# Changing a minibinder, side chain by side chain

The target is a chalcone isomerase domain-containing protein from an Oceanospirillaceae bacterium.

Target sequence: MLKGFAWPNLGSFFGFILLLYSGSLFSNQENTANKANVIASVPNYQLVGEADVHWLWVKLYTARLYTPSGFYNNTLTTLSLELTYARDFKREELIKGTLKEWQRQKLNFLPKWTEDLEKIWPNISANDRLLLSVDKDHYSDFFHNDVYIGSIKDKAFATAFTAIWLSENTQKPELRQQLIGYGS

Starting minibinder: MESEEDEAMKEKYEEILERAAEMLEEANENGTEIDRNKLLYYYDFLKKNKKFFGGPEARILIEILEEKLQQ

A model of the two together, with the target as the first chain:
């Protein structure tokens, strides 16, 4: 049986390393709002901080946090989180990574969130940007290369998803410090 | 439901993945020559048994190993 092996340079992007499949099955799909297409624009906010995310020596993406003021106060607020990918990723890989980090942080999550992400998120090519915008109602809008691709209108989702990078329980505390403007 | 054999294979896959990653990291940082027999073994194992690992780590390492095999 392989014991847990701590390797100082084996950082992971929030649970991508040693991804374990949970046997959880998603419940029946239910359509959320079938509202007419909502056209949203990318917010024009101020940069708070940025960090490069690696697995081993391999750069996965650069994360950038934006807020209207350029400051982050450790509470869920109006913000944007932009990931500029350095490599290709399949949609299912992004979703599994999200689930693994939610499980590691012991966050309650809803199977519906995974279903919604499957409908919203594209496969990622290198140099693509995926942006989450959390609005004043704490709803999440997603943009792919500045094009709106969908929303999750659930404050609990915004809290759980941003916790991947911004929670004090994040897997990479030094990366968090860089994102919230304290790492320079 | 997962069988005991499936769980054992997932653990072995993770072990081999870690060993391959360590070998490649050492070569990348220190310029260490890669043993071609180990290169072939890791590549074959990880590619053949990919179903036991659902993250991007295996795909990324398989791609890097394939590139090294072509050198």
């Amino acid at each position: 049986m392989l014991k847990g092996f701590a390797w100082p340079n084996l950082g992971s992007f929030f649970g991508f390393i040693l991804l374990l499949y949970s046997g959880s099955l998603f419940s029946n799909q239910e359509n959320t709002a079938n509202k007419a297409n909502v056209i949203a624009s990318v917010p024009n906010y101020q940069l708070v901080g940025e960090a490069d995310v690696h697995w081993l020596w391999v750069k996965l993406y650069t994360a950038r946090l934006y807020t209207p003021s350029g400051f982050y106060n450790n509470t869920l607020t109006t913000l944007s989180l932009e990931l500029t990918y350095a490599r290709d990723f399949k949609r299912e890989e992004l979703i599994k990574g999200t689930l693994k980090e939610w499980q590691r942080q012991k966050l309650n999550f809803l199977p519906k969130w995974t279903e919604d992400l499957e409908k919203i998120w594209p496969n990622i090519s290198a140099n693509d940007r995926l942006l989450l915008s959390v609005d004043k109602d704490h709803y999440s809008d997603f943009f792919h290369n500045d094009v709106y691709i969908g929303s999750i209108k659930d404050k609990a989702f915004a809290t759980a998803f941003t916790a991947i990078w911004l929670s004090e329980n994040t897997q990479k505390p030094e990366l968090r410090q860089q994102l919230i403007g304290y790492g320079s | 439901m997962e069988s005991e054999e499936d769980e054992a294979m997932k653990e072995k896959y993770e072990e081999i993945l870690e060993r391959a990653a360590e070998m490649l990291e050492e070569a990348n940082e220190n310029g260490t020559e890669i043993d071609r027999n180990k290169l072939l073994y890791y590549y074959d194992f990880l590619k053949k048994n990919k179903k036991f690992f659902g993250g991007p780590e295996a795909r990324i390492l398989i791609e890097i190993l394939e590139e090294k095999l072509q050198q």

The structures and the effects of each change are computed predictions, not measurements.

## Candidate 1: L17F, L24V, E25K

In the binder's first helix, Leu24 and Glu25 rest against target Trp57, while Leu17 has no lasting contact. With these changes, the complex is predicted to be far more stable, and the candidate becomes the incumbent, the design that changes build on.

Phe17 now meets target Trp55, Val24 keeps Trp57, and Lys25 lies against target Leu56. The binder shifts, bringing its Ile60 to target Val58 and its Gly54 into a backbone hydrogen bond with target Gly97. Better coverage of the hydrophobic patch probably helps, though no single change can take the credit.

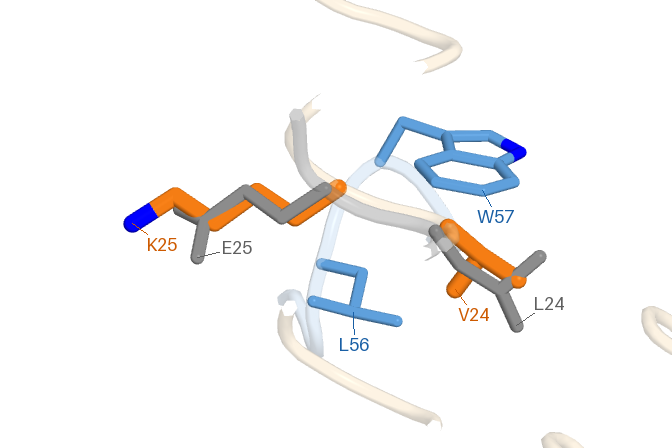
E25K and L24V beside target Leu56 and Trp57, with the old binder laid onto the new pose, old side chains gray, new ones orange and target residues blue. These views use one predicted model apiece and draw its polar contacts as dashes; the text counts only contacts that most of the models share.

## Candidate 2: V24S

Binder Val24, in helix 1, sits against target Trp57. Compared with the incumbent, the V24S variant ranks far lower for predicted binding and is dropped.

In a different pose, Ser24 touches target Leu56 and Trp57 and hydrogen-bonds to their backbone. Those bonds apparently cannot replace a nonpolar side chain beside the tryptophan ring.

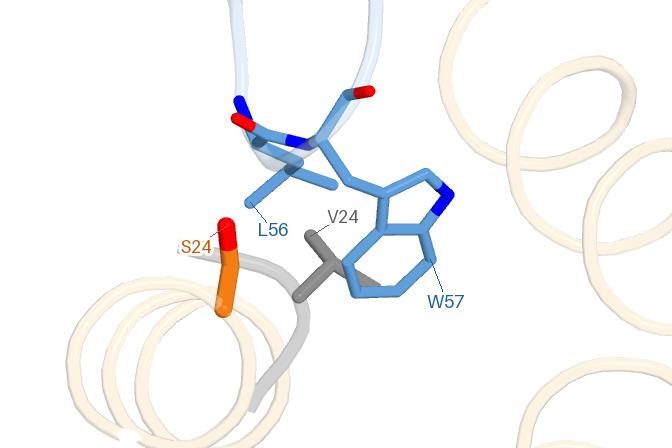
V24S near target Leu56 and Trp57, with the old binder overlaid on the new pose.

## Candidate 3: N28H

One helical turn along, binder Asn28 also touches target Trp57. N28H is predicted to make the binder more potent, so it is kept.

His28 holds the same partner, and its ring may offer the tryptophan a broader surface. The backbone bond from binder Gly54 to target Gly97 disappears, which suggests it is dispensable.

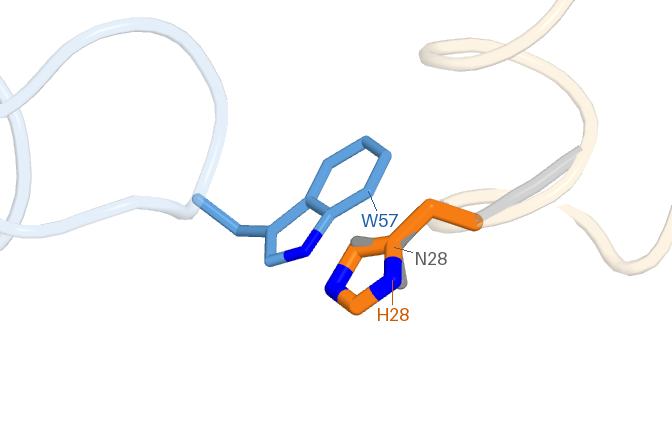
N28H beside target Trp57, with the old binder overlaid on the new pose.

## Candidate 4: E14D, E15A, G54A, I60F

Binder Ile60, in helix 3, contacts target Trp55, Val58 and Arg87, and loop residue Gly54 grazes target Lys96, Gly97 and Lys100. Glu14 and Glu15 in helix 1 have no regular partners. Given these changes, the complex is expected to be much less stable, and the incumbent stays.

The pose shifts, and Phe60 trades target Val58 for target Leu60. Ala54 brushes only Lys96, while Asp14 and Ala15 remain uninvolved. The ring may be too bulky, or the loop may need glycine's flexibility.

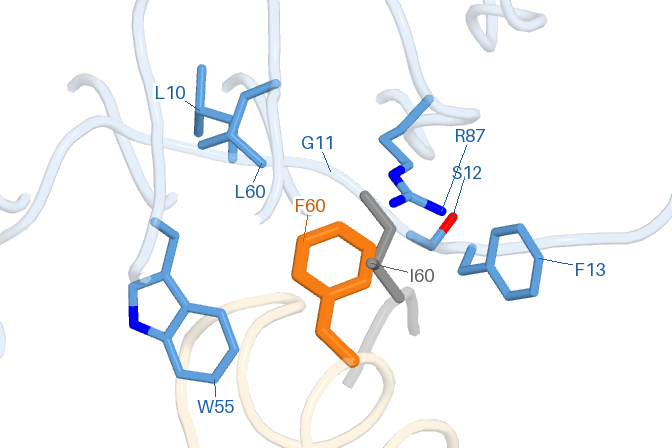
Binder I60F among target residues including Trp55, Leu60 and Arg87.

## Candidate 5: K25Q, Y41E, F53D, P56A

Binder Lys25 touches target Leu56, and Tyr41 in helix 2 has no persistent contact. The backbone of loop residue Phe53 hydrogen-bonds to target Lys96, while Pro56 in helix 3 meets target Leu18, Phe89 and Glu93. This variant ranks above the incumbent for predicted binding and replaces it.

In a shifted pose, Asp53 forms a salt bridge with target Lys100. Gln25 keeps Leu56, Ala56 keeps Phe89 and Glu93, and Glu41 finds no partner. The new charge pair is a plausible contributor, but is not tested alone.

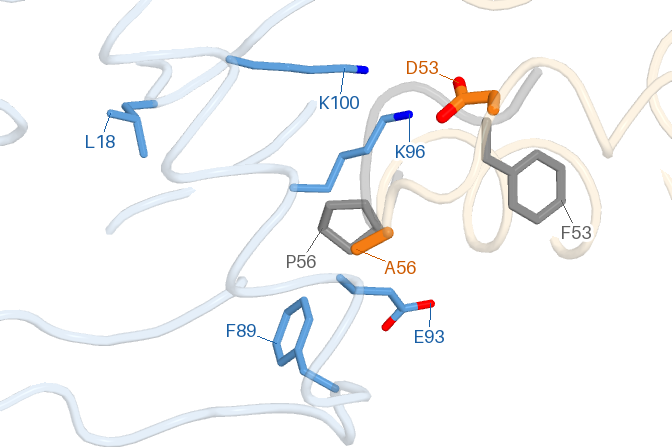
P56A and F53D with target Leu18, Phe89, Glu93, Lys96 and Lys100.

## Candidate 6: I16L

Binder Ile16, in helix 1, makes no sustained contact with the target. I16L leaves predicted potency about the same and is not adopted.

Leu16 is equally uninvolved, so this conservative swap probably goes unnoticed at the interface.

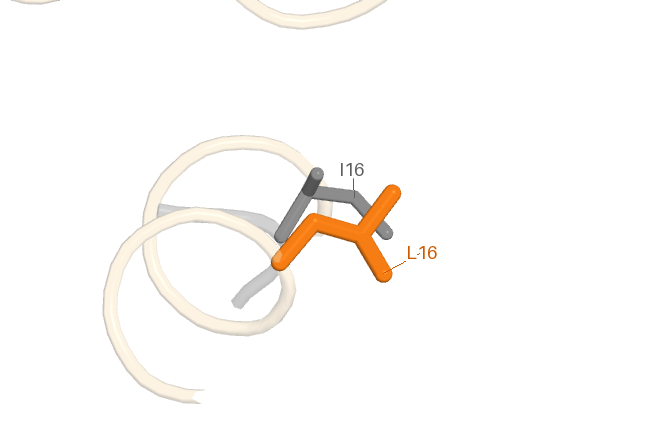
I16L, with no target residue near enough to draw.

## Candidate 7: E22V, E57M, E63D

Binder Glu22 in helix 1 lies against target Trp7. In helix 3, Glu57 touches target Trp55 and Glu63 forms a salt bridge with target Arg87. If the binder takes these changes, the modelled complex is less stable, so they are set aside.

Met57 adds target Phe13 and Leu60, and binder Glu18 reaches target Leu10. However, Val22 loses Trp7, and Asp63, perhaps too short, loses the salt bridge. The losses seem to outweigh the added hydrophobic contact.

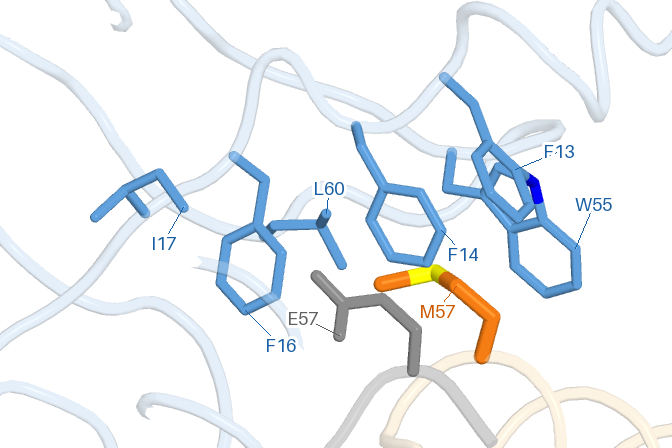
E57M among target residues including Phe13, Trp55 and Leu60.

## Candidate 8: L61W

Binder Leu61, in helix 3, presses against target Trp55. Set against the incumbent, L61W ranks far lower for predicted binding and is discarded.

The binder can no longer be placed reliably, so its contacts are unknown. Tryptophan may simply not fit the space that leucine fills.

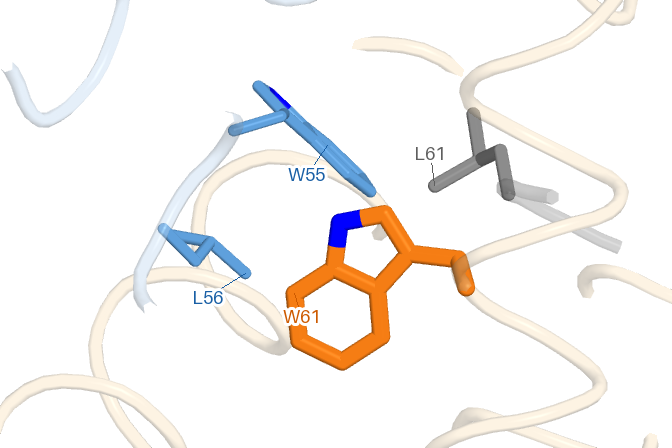
L61W near target Trp55 and Leu56.

## Candidate 9: K68R

Binder Lys68, late in helix 3, has no regular target partner. K68R makes the binder neither clearly more nor less potent in prediction, and lysine stays.

Arg68 keeps the positive charge and gains no contact, which likely explains the indifference.

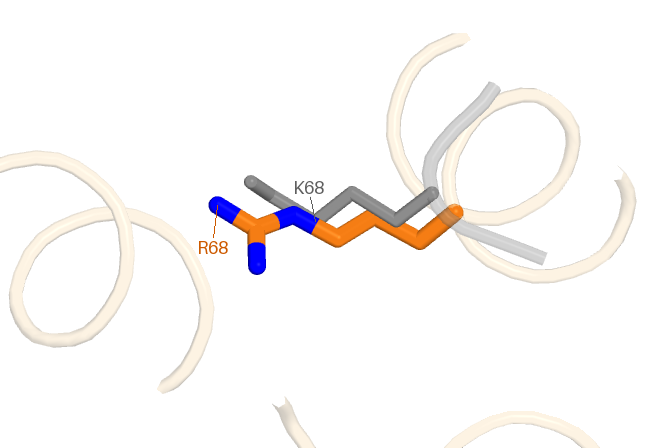
K68R, with no target residue within drawing range.

## Candidate 10: E18A

In the incumbent, Glu18 of helix 1 does not consistently touch the target. With E18A, the complex is predicted to be about as stable as before, and the change is not kept.

The pose shifts, but Ala18 also lacks a partner, suggesting that this side chain contributes little.

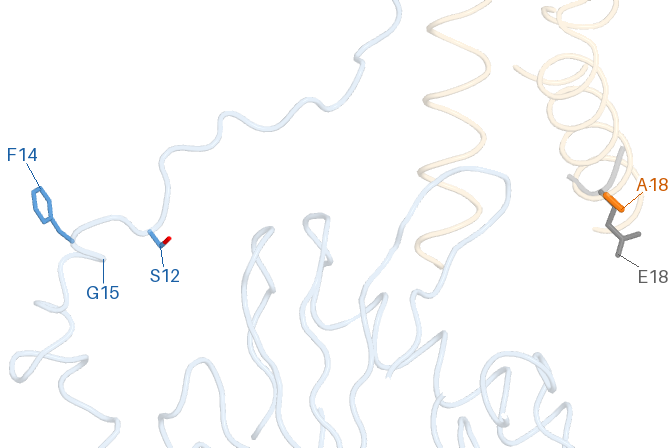
E18A with target Ser12, Phe14 and Gly15.

## Candidate 11: Q25I, H28R, E29D, A56P

Binder Gln25 and His28 touch target Leu56 and Trp57 respectively, while their helix 1 neighbour Glu29 has no lasting contact. Binder Ala56 meets target Phe89 and Glu93. The variant falls far below the incumbent in predicted binding and is rejected.

The changed positions keep their partners in a shifted pose, and binder Asp53 even gains a salt bridge and backbone hydrogen bond to target Lys96. The contacts do not explain the drop.

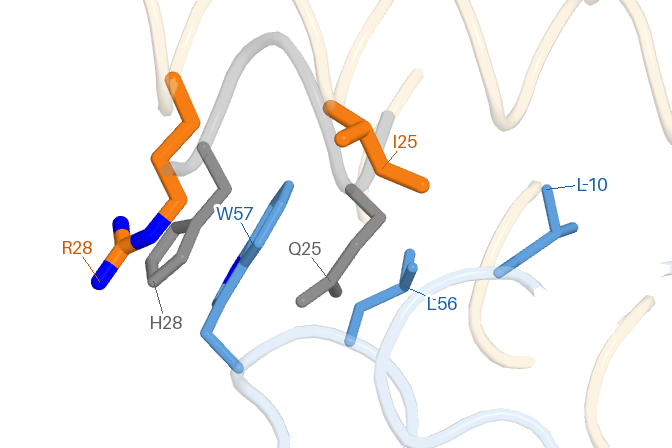
Q25I and H28R with target Leu10, Leu56 and Trp57.

## Candidate 12: E29Q

This change removes the charge from binder Glu29, which has no steady partner. E29Q leaves the binder's expected potency roughly unchanged, so the incumbent stands.

Although the pose moves, Gln29 does not engage the target either. The charge here appears unimportant.

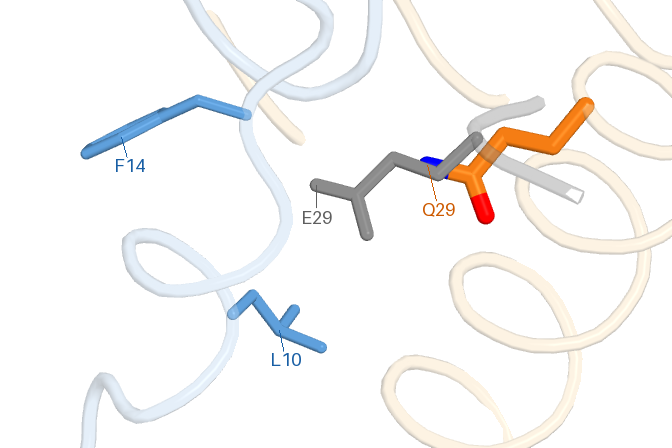
E29Q with target Leu10 and Phe14.

## Candidate 13: F17Y, A21L, E29D, L61P

Binder Phe17 and Ala21 in helix 1 join Leu61 around target Trp55, while Glu29 is uninvolved. Assuming these changes, the complex is predicted to be far less stable, and none is carried forward.

No dependable pose emerges. Proline could disrupt helix 3, and larger side chains at 17 and 21 could crowd Trp55, but these effects cannot be separated.

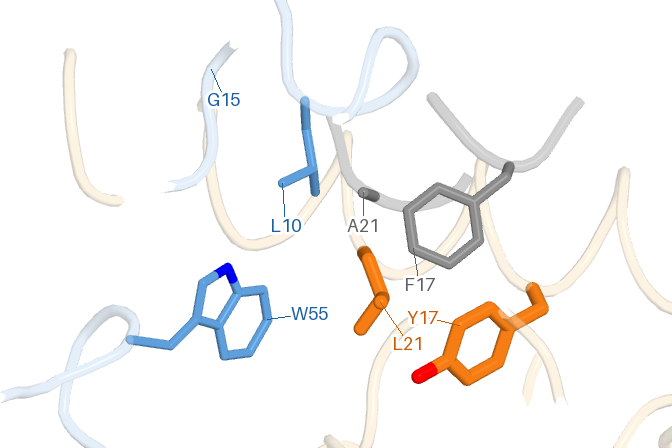
A21L and F17Y with target Leu10, Gly15 and Trp55.

## Candidate 14: Q25L, E29V, L61R, E63V

Binder Gln25, Leu61 and Glu63 engage target Leu56, Trp55 and Arg87 respectively, and Glu29 has no partner. For computed binding, this variant ranks far below the incumbent, which remains.

Its position on the target is uncertain. Arg61 would put a charge in a hydrophobic spot, and Val63 cannot form a salt bridge; either could contribute.

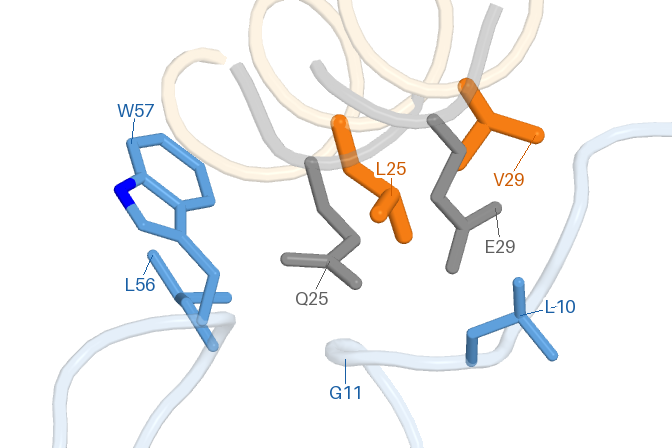
Q25L and E29V near target Leu10, Leu56 and Trp57, with the variant laid onto the earlier design's pose.

## Candidate 15: E22K, E26T, E29R, I64V

Binder Glu22 touches target Trp7, and Ile64 in helix 3 rests on target Trp57. Glu26 and Glu29 in helix 1 make no sustained contact. Together the changes render the binder less potent in prediction, and they are dropped.

The pose shifts, and Lys22 loses Trp7, only grazing target Leu10. Thr26 and Arg29 gain nothing, while Val64 still meets Trp57. Losing Trp7, or covering Trp57 with a smaller side chain, may be responsible.

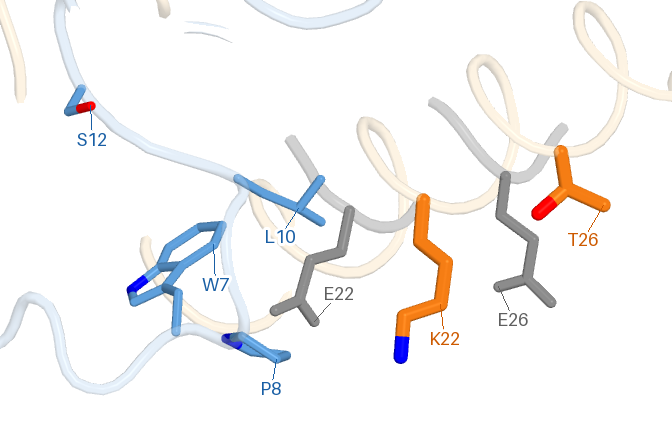
E22K and E26T with target Trp7, Pro8, Leu10 and Ser12.

## Candidate 16: D53S, A56K, E57D

Binder Asp53 pairs with target Lys100, Ala56 meets target Phe89 and Glu93, and Glu57 lies against target Trp55. With these changes, the modelled complex is far less stable, so the incumbent holds.

In a shifted pose, Ser53 loses the salt bridge and the shorter Asp57 only skims Trp55, while Lys56 retains alanine's partners. The weakened contacts offer a likely explanation, though lysine's bulk may also matter.

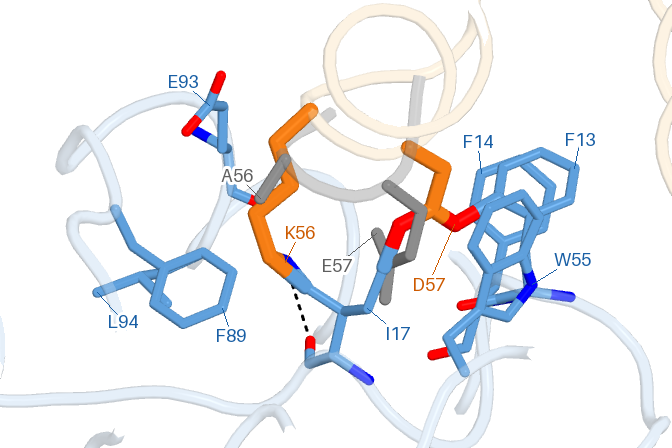
E57D and A56K among target residues including Trp55, Phe89 and Glu93.

## What this target wants

The best design is candidate 5, whose predicted binding is far better than the starting design's, with a confidently modelled interface. It carries L17F, L24V, E25Q, N28H, Y41E, F53D and P56A.

Final sequence: MESEEDEAMKEKYEEIFERAAEMVQEAHENGTEIDRNKLLEYYDFLKKNKKFDGGAEARILIEILEEKLQQ

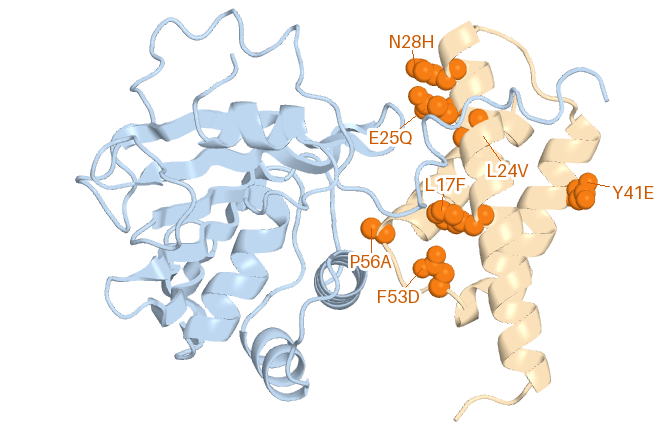
The whole final complex, with the target pale blue, the binder pale orange and side chains that differ from the start as orange spheres.

The predictions favor a close, largely nonpolar fit around target Trp55 and Trp57. Trp55 is met by the binder's aromatic Phe17, small Ala21, aliphatic Ile60 and Leu61, and long Glu57. Trp57 is met by binder Val24, Ile64 and the ring of His28. Elsewhere, binder Glu22 touches target Trp7, Gln25 touches target Leu56, and small Ala56 sits against target Phe89 and Glu93.

They also favor complementary charges: binder Asp53 with target Lys100, binder Arg59 with target Glu93, and binder Glu63 with target Arg87. This evidence is less direct, since Arg59 is never changed and the others change only in groups.

The clearest things to avoid are serine at binder position 24 and tryptophan at 61, each of which sharply lowers predicted binding alone. Grouped changes also caution against proline or arginine at 61, phenylalanine at 60, and shortening or removing the interface acids. Single changes at 16, 18, 29 and 68 make little difference. Extra contacts are no guarantee of improvement: the predictions favor preserving the fit around the tryptophans together with the salt bridges.